Researcher: The target is an archaeal ribonuclease P protein component 1, with this sequence: MPRTPENLPRHELIGLRVEIEEHPDSNKVGISGEVLDETRDMLRIEDKWVEKEGTTFVFELGEEKIRIKGDIIKKRPEDRVKMSIPDKWEQV

The starting binder is a nanobody: QVQLVESGGGLVQAGGSLRLSCAASGRSLIDYAMGWFRQAPGKEREFVAVVSALSVRTDYAHSVKGRFTISRDNAKNTVYLQMNSLKPEDTAVYYCAVAQHYKRFDNADYWGQGTQVTVSS

In silico complex, binder last:
Amino acid sequence: MPRTPENLPRHELIGLRVEIEEHPDSNKVGISGEVLDETRDMLRIEDKWVEKEGTTFVFELGEEKIRIKGDIIKKRPEDRVKMSIPDKWEQV
Amino acid sequence: QVQLVESGGGLVQAGGSLRLSCAASGRSLIDYAMGWFRQAPGKEREFVAVVSALSVRTDYAHSVKGRFTISRDNAKNTVYLQMNSLKPEDTAVYYCAVAQHYKRFDNADYWGQGTQVTVSS
């Protein structure tokens, strides 16, 4: 299933470029890079593990940028691809 | 090795506009924050504007908000500064800068050699 803005929260995120837009630790805002790994609670951006909870991510999908709140994707990757598409995402 | 080359500076009358460009070469800077500083004669270098890697965030010095617009084209590895409604106090050497982290832009990793902007009254 191709990645689209609507299904991105339930699609594989590894390999996408991402930037942190909001984070409880303001020093982590603007961290960017390629998603290299994922767990239930965490997303690995390059060499940094970042908590999904409380974080707003912006993913690059082709020429579009998709804002996703990390709380929406706080599931194991295998479980996340099965979920209903949430209504709490927005295109940037 | 990263090189930053500014262009677009010059002499302009007050109220006029200029567009600065900064082309990066040597490597992709897609994950870097990019932006601009300026330094007027006898003054400390000051922050002007920064744009994050995916252009999700921008920030501006209070003195230029509403007049200057920063943007970037990652395919061309280039950052731009559109400067409108220029004032004589905008006269300075403008430096392109890049940093690995948006929040550390005040301690940039690479710097250009600068381009002169002169605004006459």

How does it sit?

Modeller: Every structure here is computed, and every verdict on binding comes from a prediction rather than a measurement. Numbering runs sequentially along each chain, without an antibody scheme.

The binder lies against the target's strands. In CDR1, I30 rests on target R17, while D31 forms a salt bridge with R17 and a backbone hydrogen bond to S32, but sits near the like-charged target E46. In CDR2, S52 hydrogen-bonds to target E19, as do the backbones of A53 and L54. L54 also lies against target V18, E60 and K65, and V56 against E19, E21 and V58. Binder R57 bonds to the backbone of target E21 and contacts V29. From CDR3, K103 leans on target N27 and V29.

Researcher: Taking that as the parent, if we introduced S52L/A53P, should we expect the binder to improve?

Modeller: No, expect a steep decline, with no reliable pose. Leucine lacks serine's hydroxyl and proline has no backbone NH, so both binder positions may lose their bonds to target E19.

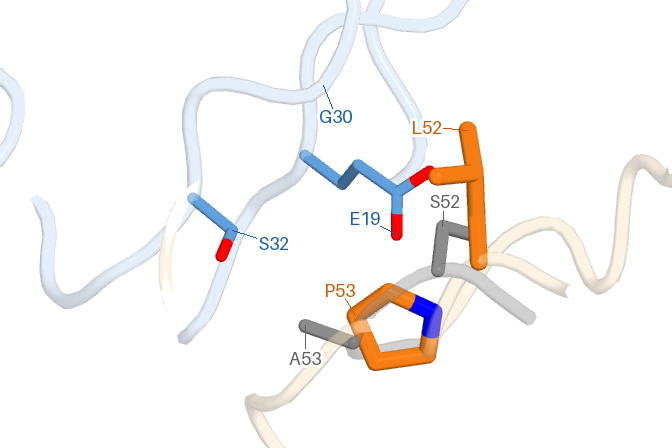
S52L/A53P near target E19, G30 and S32, with old side chains gray, new ones orange and target residues blue. The close-ups each come from a single predicted structure, whose polar contacts are dashed; the description keeps to bonds found in a majority of the models.

Researcher: How would binding shift if the binder took on L54R/R57P?

Modeller: It would likely weaken sharply, and the placement becomes uncertain. Arginine puts a charge where leucine fits against target V18, near the positive K65. Proline could also distort CDR2 while giving up the bond to target E21.

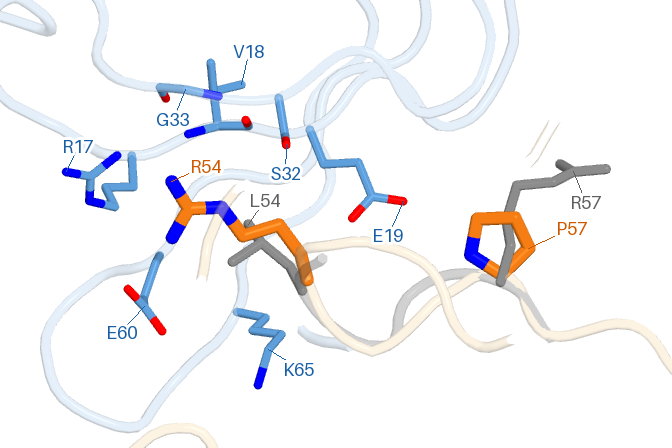
L54R/R57P overlaid on the parent's pose, near target V18, E19, E60 and K65.

Researcher: Does S52Q/A53L/L54K improve binding?

Modeller: No, predicted binding is far worse, without a dependable pose. All three binder positions bond to target E19 in the parent, and added bulk or charge may push that stretch out of register.

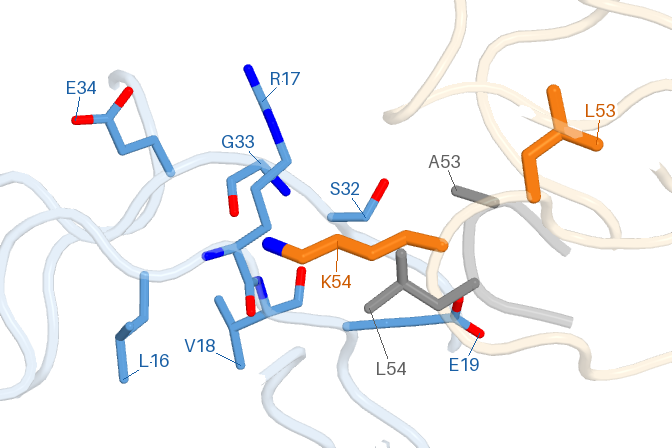
L54K and A53L overlaid on the parent's pose, near target R17, V18, E19 and S32.

Researcher: With D31S/L54R/K103G, should we expect an improvement?

Modeller: No, expect a large drop, and the binder finds no clear position. Serine cannot keep the salt bridge to target R17, glycine has no side chain to lay on N27 and V29, and binder position 54 is charged again. Their effects can't be separated.

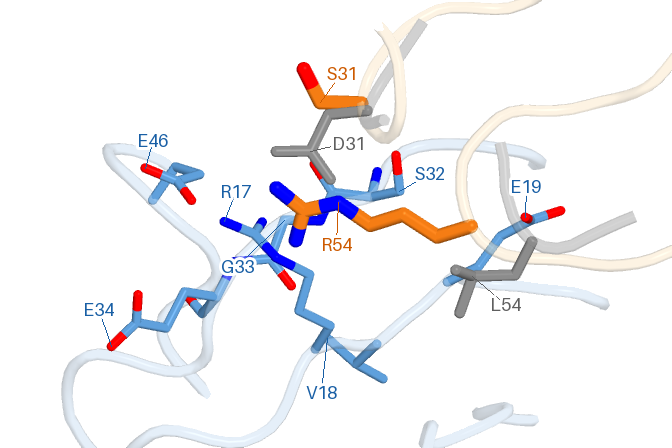
L54R and D31S overlaid on the parent's pose, near target R17, V18, E19 and E46.

Researcher: How would binding respond to S55R/V56T/K103Y?

Modeller: It would likely weaken greatly, leaving the pose unresolved. Binder S55 only grazes target E19. Threonine matches valine's shape but adds a hydroxyl against target V58, which may be costly, though either of the two bulky substitutions could also be responsible.

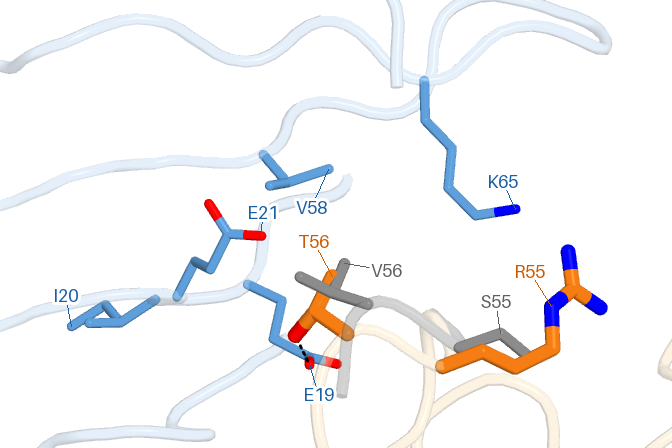
V56T and S55R near target E19, E21, V58 and K65.

Researcher: Does S52I/Y102V help?

Modeller: No, the prediction is much worse, with no trustworthy placement. Binder Y102 only brushes target V29 and G30, so isoleucine's inability to replace serine's bond to target E19 is the more obvious suspect.

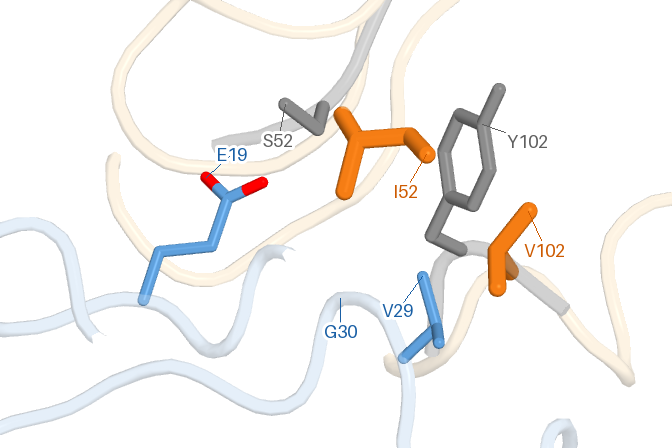
S52I/Y102V overlaid on the parent's pose, near target E19, V29 and G30.

Researcher: If we introduced I30Q/S52R/Y102M, should the binder improve?

Modeller: No, expect a severe decline and an undefined pose. Arginine could in principle pair with target E19, but may be too long for serine's spot. Glutamine also replaces the binder's hydrophobic contact with target R17, and methionine removes the ring near G30.

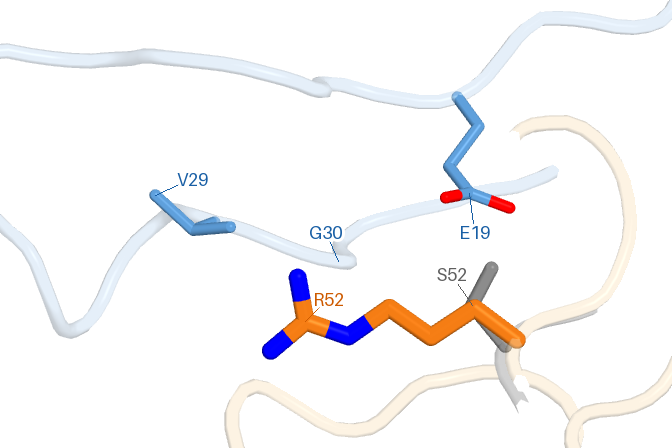
S52R near target E19, V29 and G30.

Researcher: How would binding shift with D31N/R57I/Q100R?

Modeller: It would probably strengthen greatly, and this variant becomes the parent. Binder Q100 has no steady contact, whereas R100 reaches the backbone of target S32 with a hydrogen bond. N31 gives up the salt bridge to target R17 and the bond to S32, but also sheds the negative charge beside E46. I57 loses arginine's bond to target E21 and only skims the surface, and binder L54 slips off E60.

The new bond and the relieved repulsion plausibly outweigh those losses, but no substitution can be credited alone.

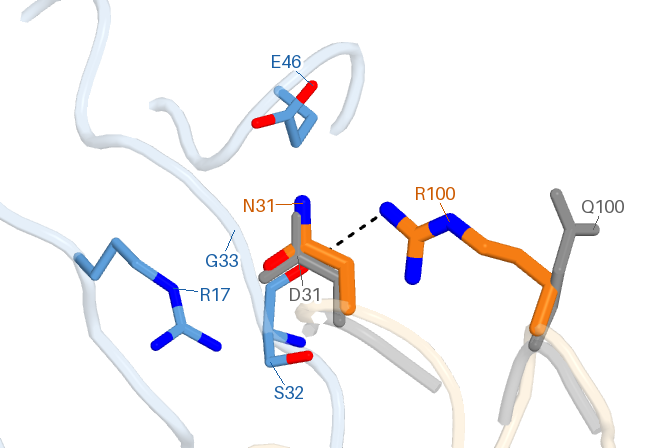
D31N and Q100R near target R17, S32, G33 and E46.

Researcher: Does I30S/A53L improve on this new parent?

Modeller: No, it is predicted to be far worse, with no settled pose. Binder I30 rests on target R17 and bonds to it through the backbone, and serine offers much less surface. Leucine may also crowd the backbone bond from binder position 53 to target E19.

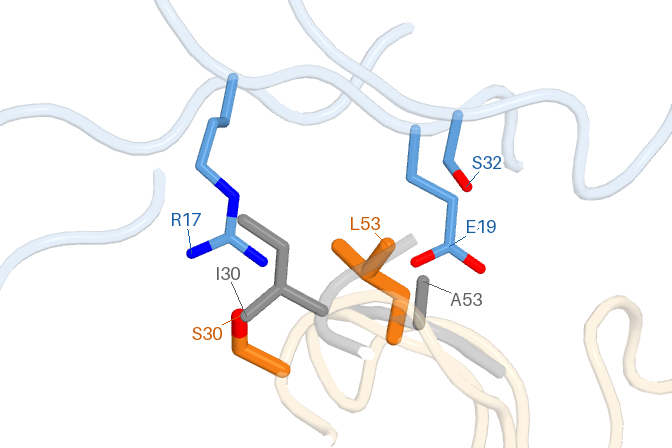
I30S/A53L near target R17, E19 and S32.

Researcher: Should we expect a gain from S52R/Y102L?

Modeller: No, expect a large loss, and the pose is unreliable. In this parent, binder Y102 lies on target G30, and a flat ring may cover glycine's exposed backbone better than leucine does. Arginine again replaces the short link to target E19.

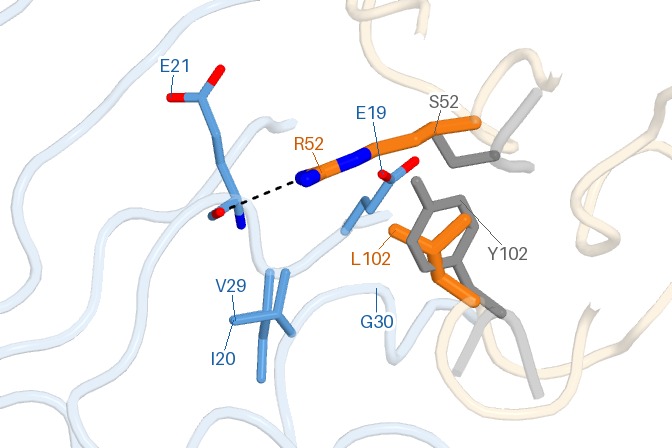
S52R/Y102L near target E19, V29 and G30.

Researcher: What would V56N/H101Y/Y102G do to binding?

Modeller: It would likely weaken it drastically, with no clear docking position. Asparagine puts a polar group against target V58, and glycine removes the ring covering G30. Binder H101 only grazes target K48, so its contacts say little.

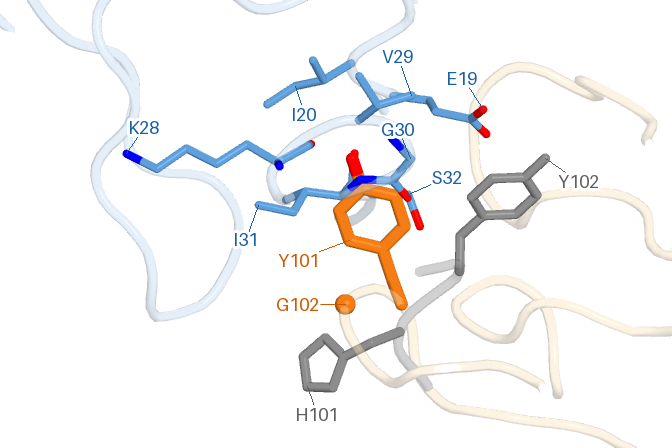
H101Y and Y102G overlaid on the parent's pose, near target K28, V29, G30 and S32.

Researcher: Does S52D/I57L/Y102L improve binding?

Modeller: No, computed binding falls a long way and the placement is doubtful. Aspartate is small, but sets a negative charge beside target E19, which probably repels it. The ring on target G30 goes too, while the swap at the lightly touching binder I57 looks milder.

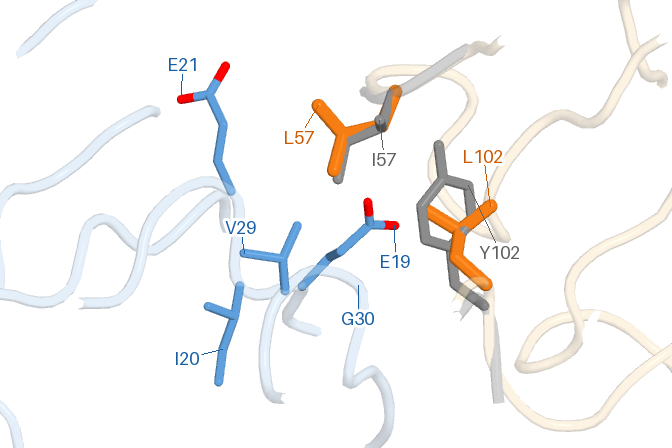
I57L and Y102L overlaid on the parent's pose, near target E19, E21, V29 and G30.

Researcher: If we introduced S52N/L54E/I57F, should we expect an improvement?

Modeller: No, expect a steep decline, with no convincing pose. Binder L54 now lies along target R17, V18 and E19, with backbone bonds to E19 and K65. Glutamate there may be repelled by target E19 and E60, and the larger residues at binder 52 and 57 could add crowding.

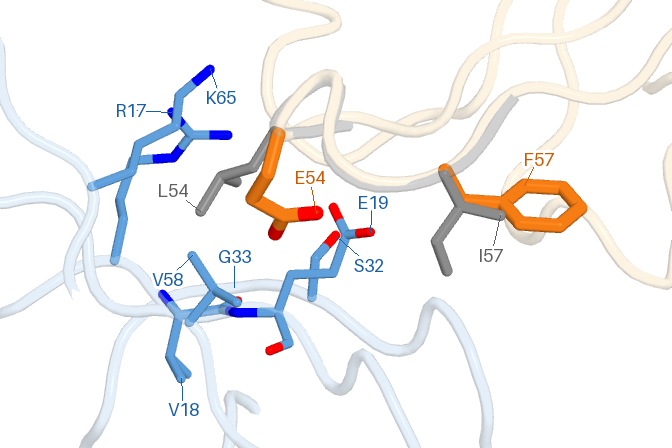
L54E and I57F overlaid on the parent's pose, near target R17, V18, E19 and K65.

Researcher: How would binding shift with N31H/L54V?

Modeller: It would likely weaken sharply, and the pose is uncertain. Valine is hydrophobic but shorter, and may not fill leucine's place against target V18. Histidine adds bulk where binder N31 only brushes target R17 and E46, so either could be responsible.

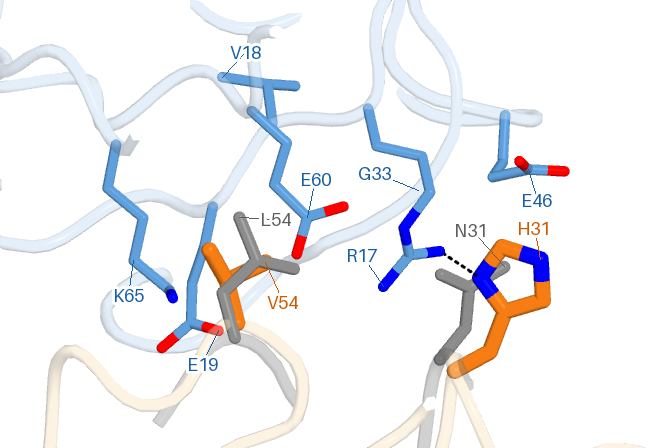
N31H/L54V near target R17, V18, E19 and E46.

Researcher: Does S52N/A53V/R100K help?

Modeller: No, predicted binding is worse, though the binder keeps a pose. N52 retains the hydrogen bond to target E19 and adds one to the backbone of G30. V53 keeps its backbone bond to E19 and touches target S32. Binder L54 regains target E60, and I57 gains a backbone bond to E19.

K100, however, has no steady contact. Losing arginine's bond to target S32 is the likeliest cost, although it isn't isolated. More contacts need not mean a better prediction.

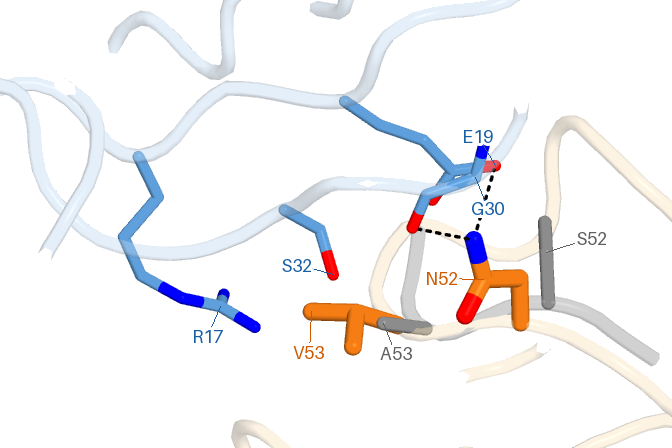
S52N and A53V near target R17, E19, G30 and S32.

Researcher: With S52Y/I57Q, should we expect the binder to improve?

Modeller: No, expect a large decline and no dependable placement. Tyrosine has a hydroxyl, but probably holds it too far out to reproduce serine's bond to target E19. Binder I57's faint contacts don't reveal what glutamine contributes.

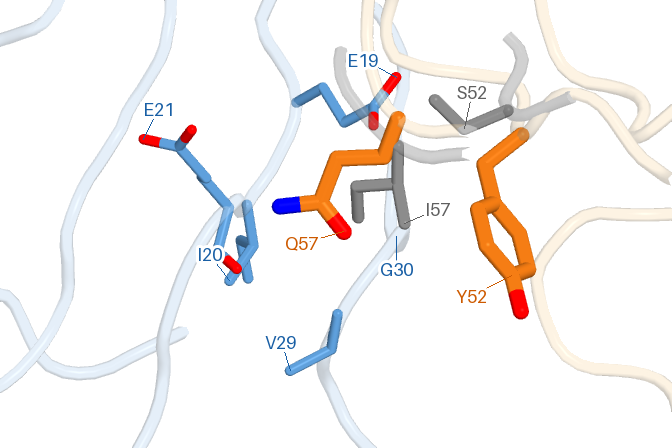
S52Y/I57Q overlaid on the parent's pose, near target E19, E21, V29 and G30.

Researcher: How would binding shift if the binder took on L54M/K103A?

Modeller: It would probably strengthen, and this variant becomes the parent. M54 keeps leucine's contacts and backbone bonds while also reaching target V58, E60 and K65 with its side chain. A long, flexible, uncharged residue seems to suit this patch, where charged side chains also offer hydrocarbon stems.

A103 still touches target N27, so that contact doesn't need lysine. Binder I57 also settles against target E21, and Y102 against V29. Methionine's reach is a plausible explanation, but alanine may share the credit.

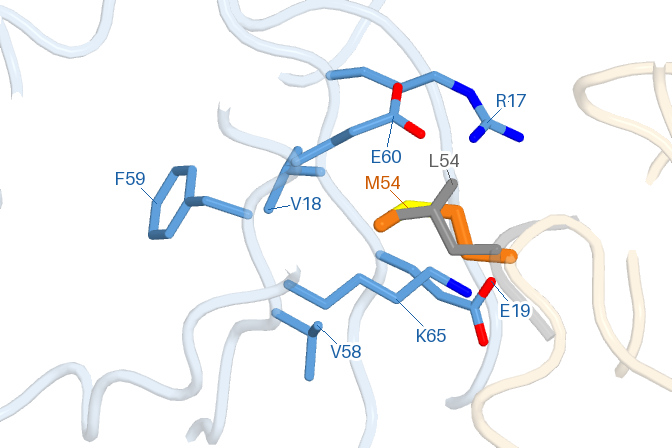
L54M near target R17, V18, E19, V58, E60 and K65.

Researcher: Does A53E/S55G/V56L improve on that parent?

Modeller: No, the prediction is far worse, with the pose unresolved. Glutamate brings a like charge toward target E19, glycine may loosen CDR2, and leucine may overfill valine's place against target E21 and V58.

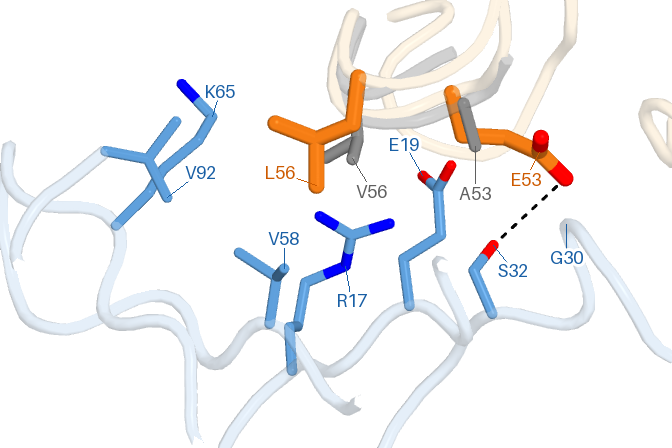
V56L and A53E near target R17, E19, S32 and V58.

Researcher: If we introduced S52H/M54R, should we expect an improvement?

Modeller: No, expect a heavy loss, without a reliable pose. Histidine may be too bulky beside target E19. Arginine has methionine's reach, but brings a positive charge near target R17 and K65.

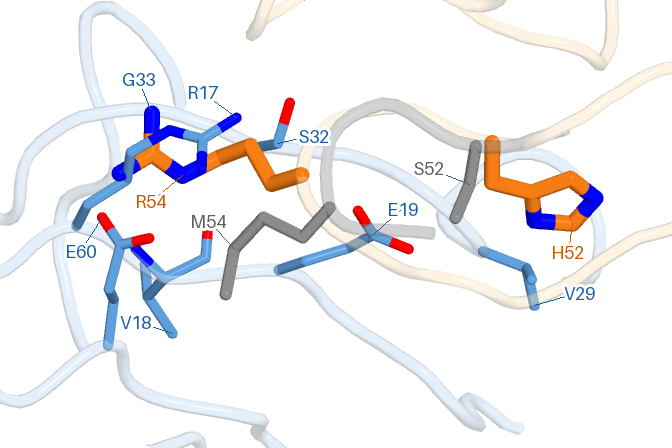
S52H/M54R overlaid on the parent's pose, near target R17, V18, E19 and E60.

Researcher: Which design comes out best, and what does this target want?

Modeller: The best carries D31N/L54M/R57I/Q100R/K103A. Its predicted binding is far better than the start's, with moderate confidence in the interface. Its sequence is: QVQLVESGGGLVQAGGSLRLSCAASGRSLINYAMGWFRQAPGKEREFVAVVSAMSVITDYAHSVKGRFTISRDNAKNTVYLQMNSLKPEDTAVYYCAVARHYARFDNADYWGQGTQVTVSS

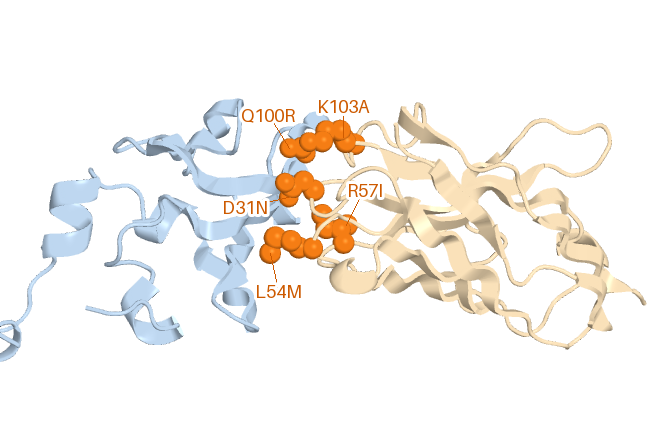
The final complex, with the target pale blue, the binder pale orange and side chains that differ from the start as orange spheres.

Modeller: The predictions favor a CDR2 fitted closely around target E19. That means a small polar residue at binder 52 and a small one at 53, with the backbones of 53 and 54 free to hydrogen-bond. Serine and alanine do best, though asparagine and valine can hold the pose. Binder 54 favors a long, uncharged side chain such as methionine, spanning target V18, V58 and K65, while V56 and I57 provide hydrophobic contact near target E21.

Around that core, they favor binder I30 and a neutral N31, both hydrogen-bonded to target R17 in the final model. In CDR3 they favor arginine at 100 reaching the backbone of target S32, tyrosine at 102 over V29 and G30, and alanine at 103 beside N27.

They disfavor bulky or acidic residues at binder 52 and 53, charge at 54, proline in CDR2, and replacing V56 or Y102. Since every variant combines substitutions, these preferences are inferred from patterns rather than established position by position.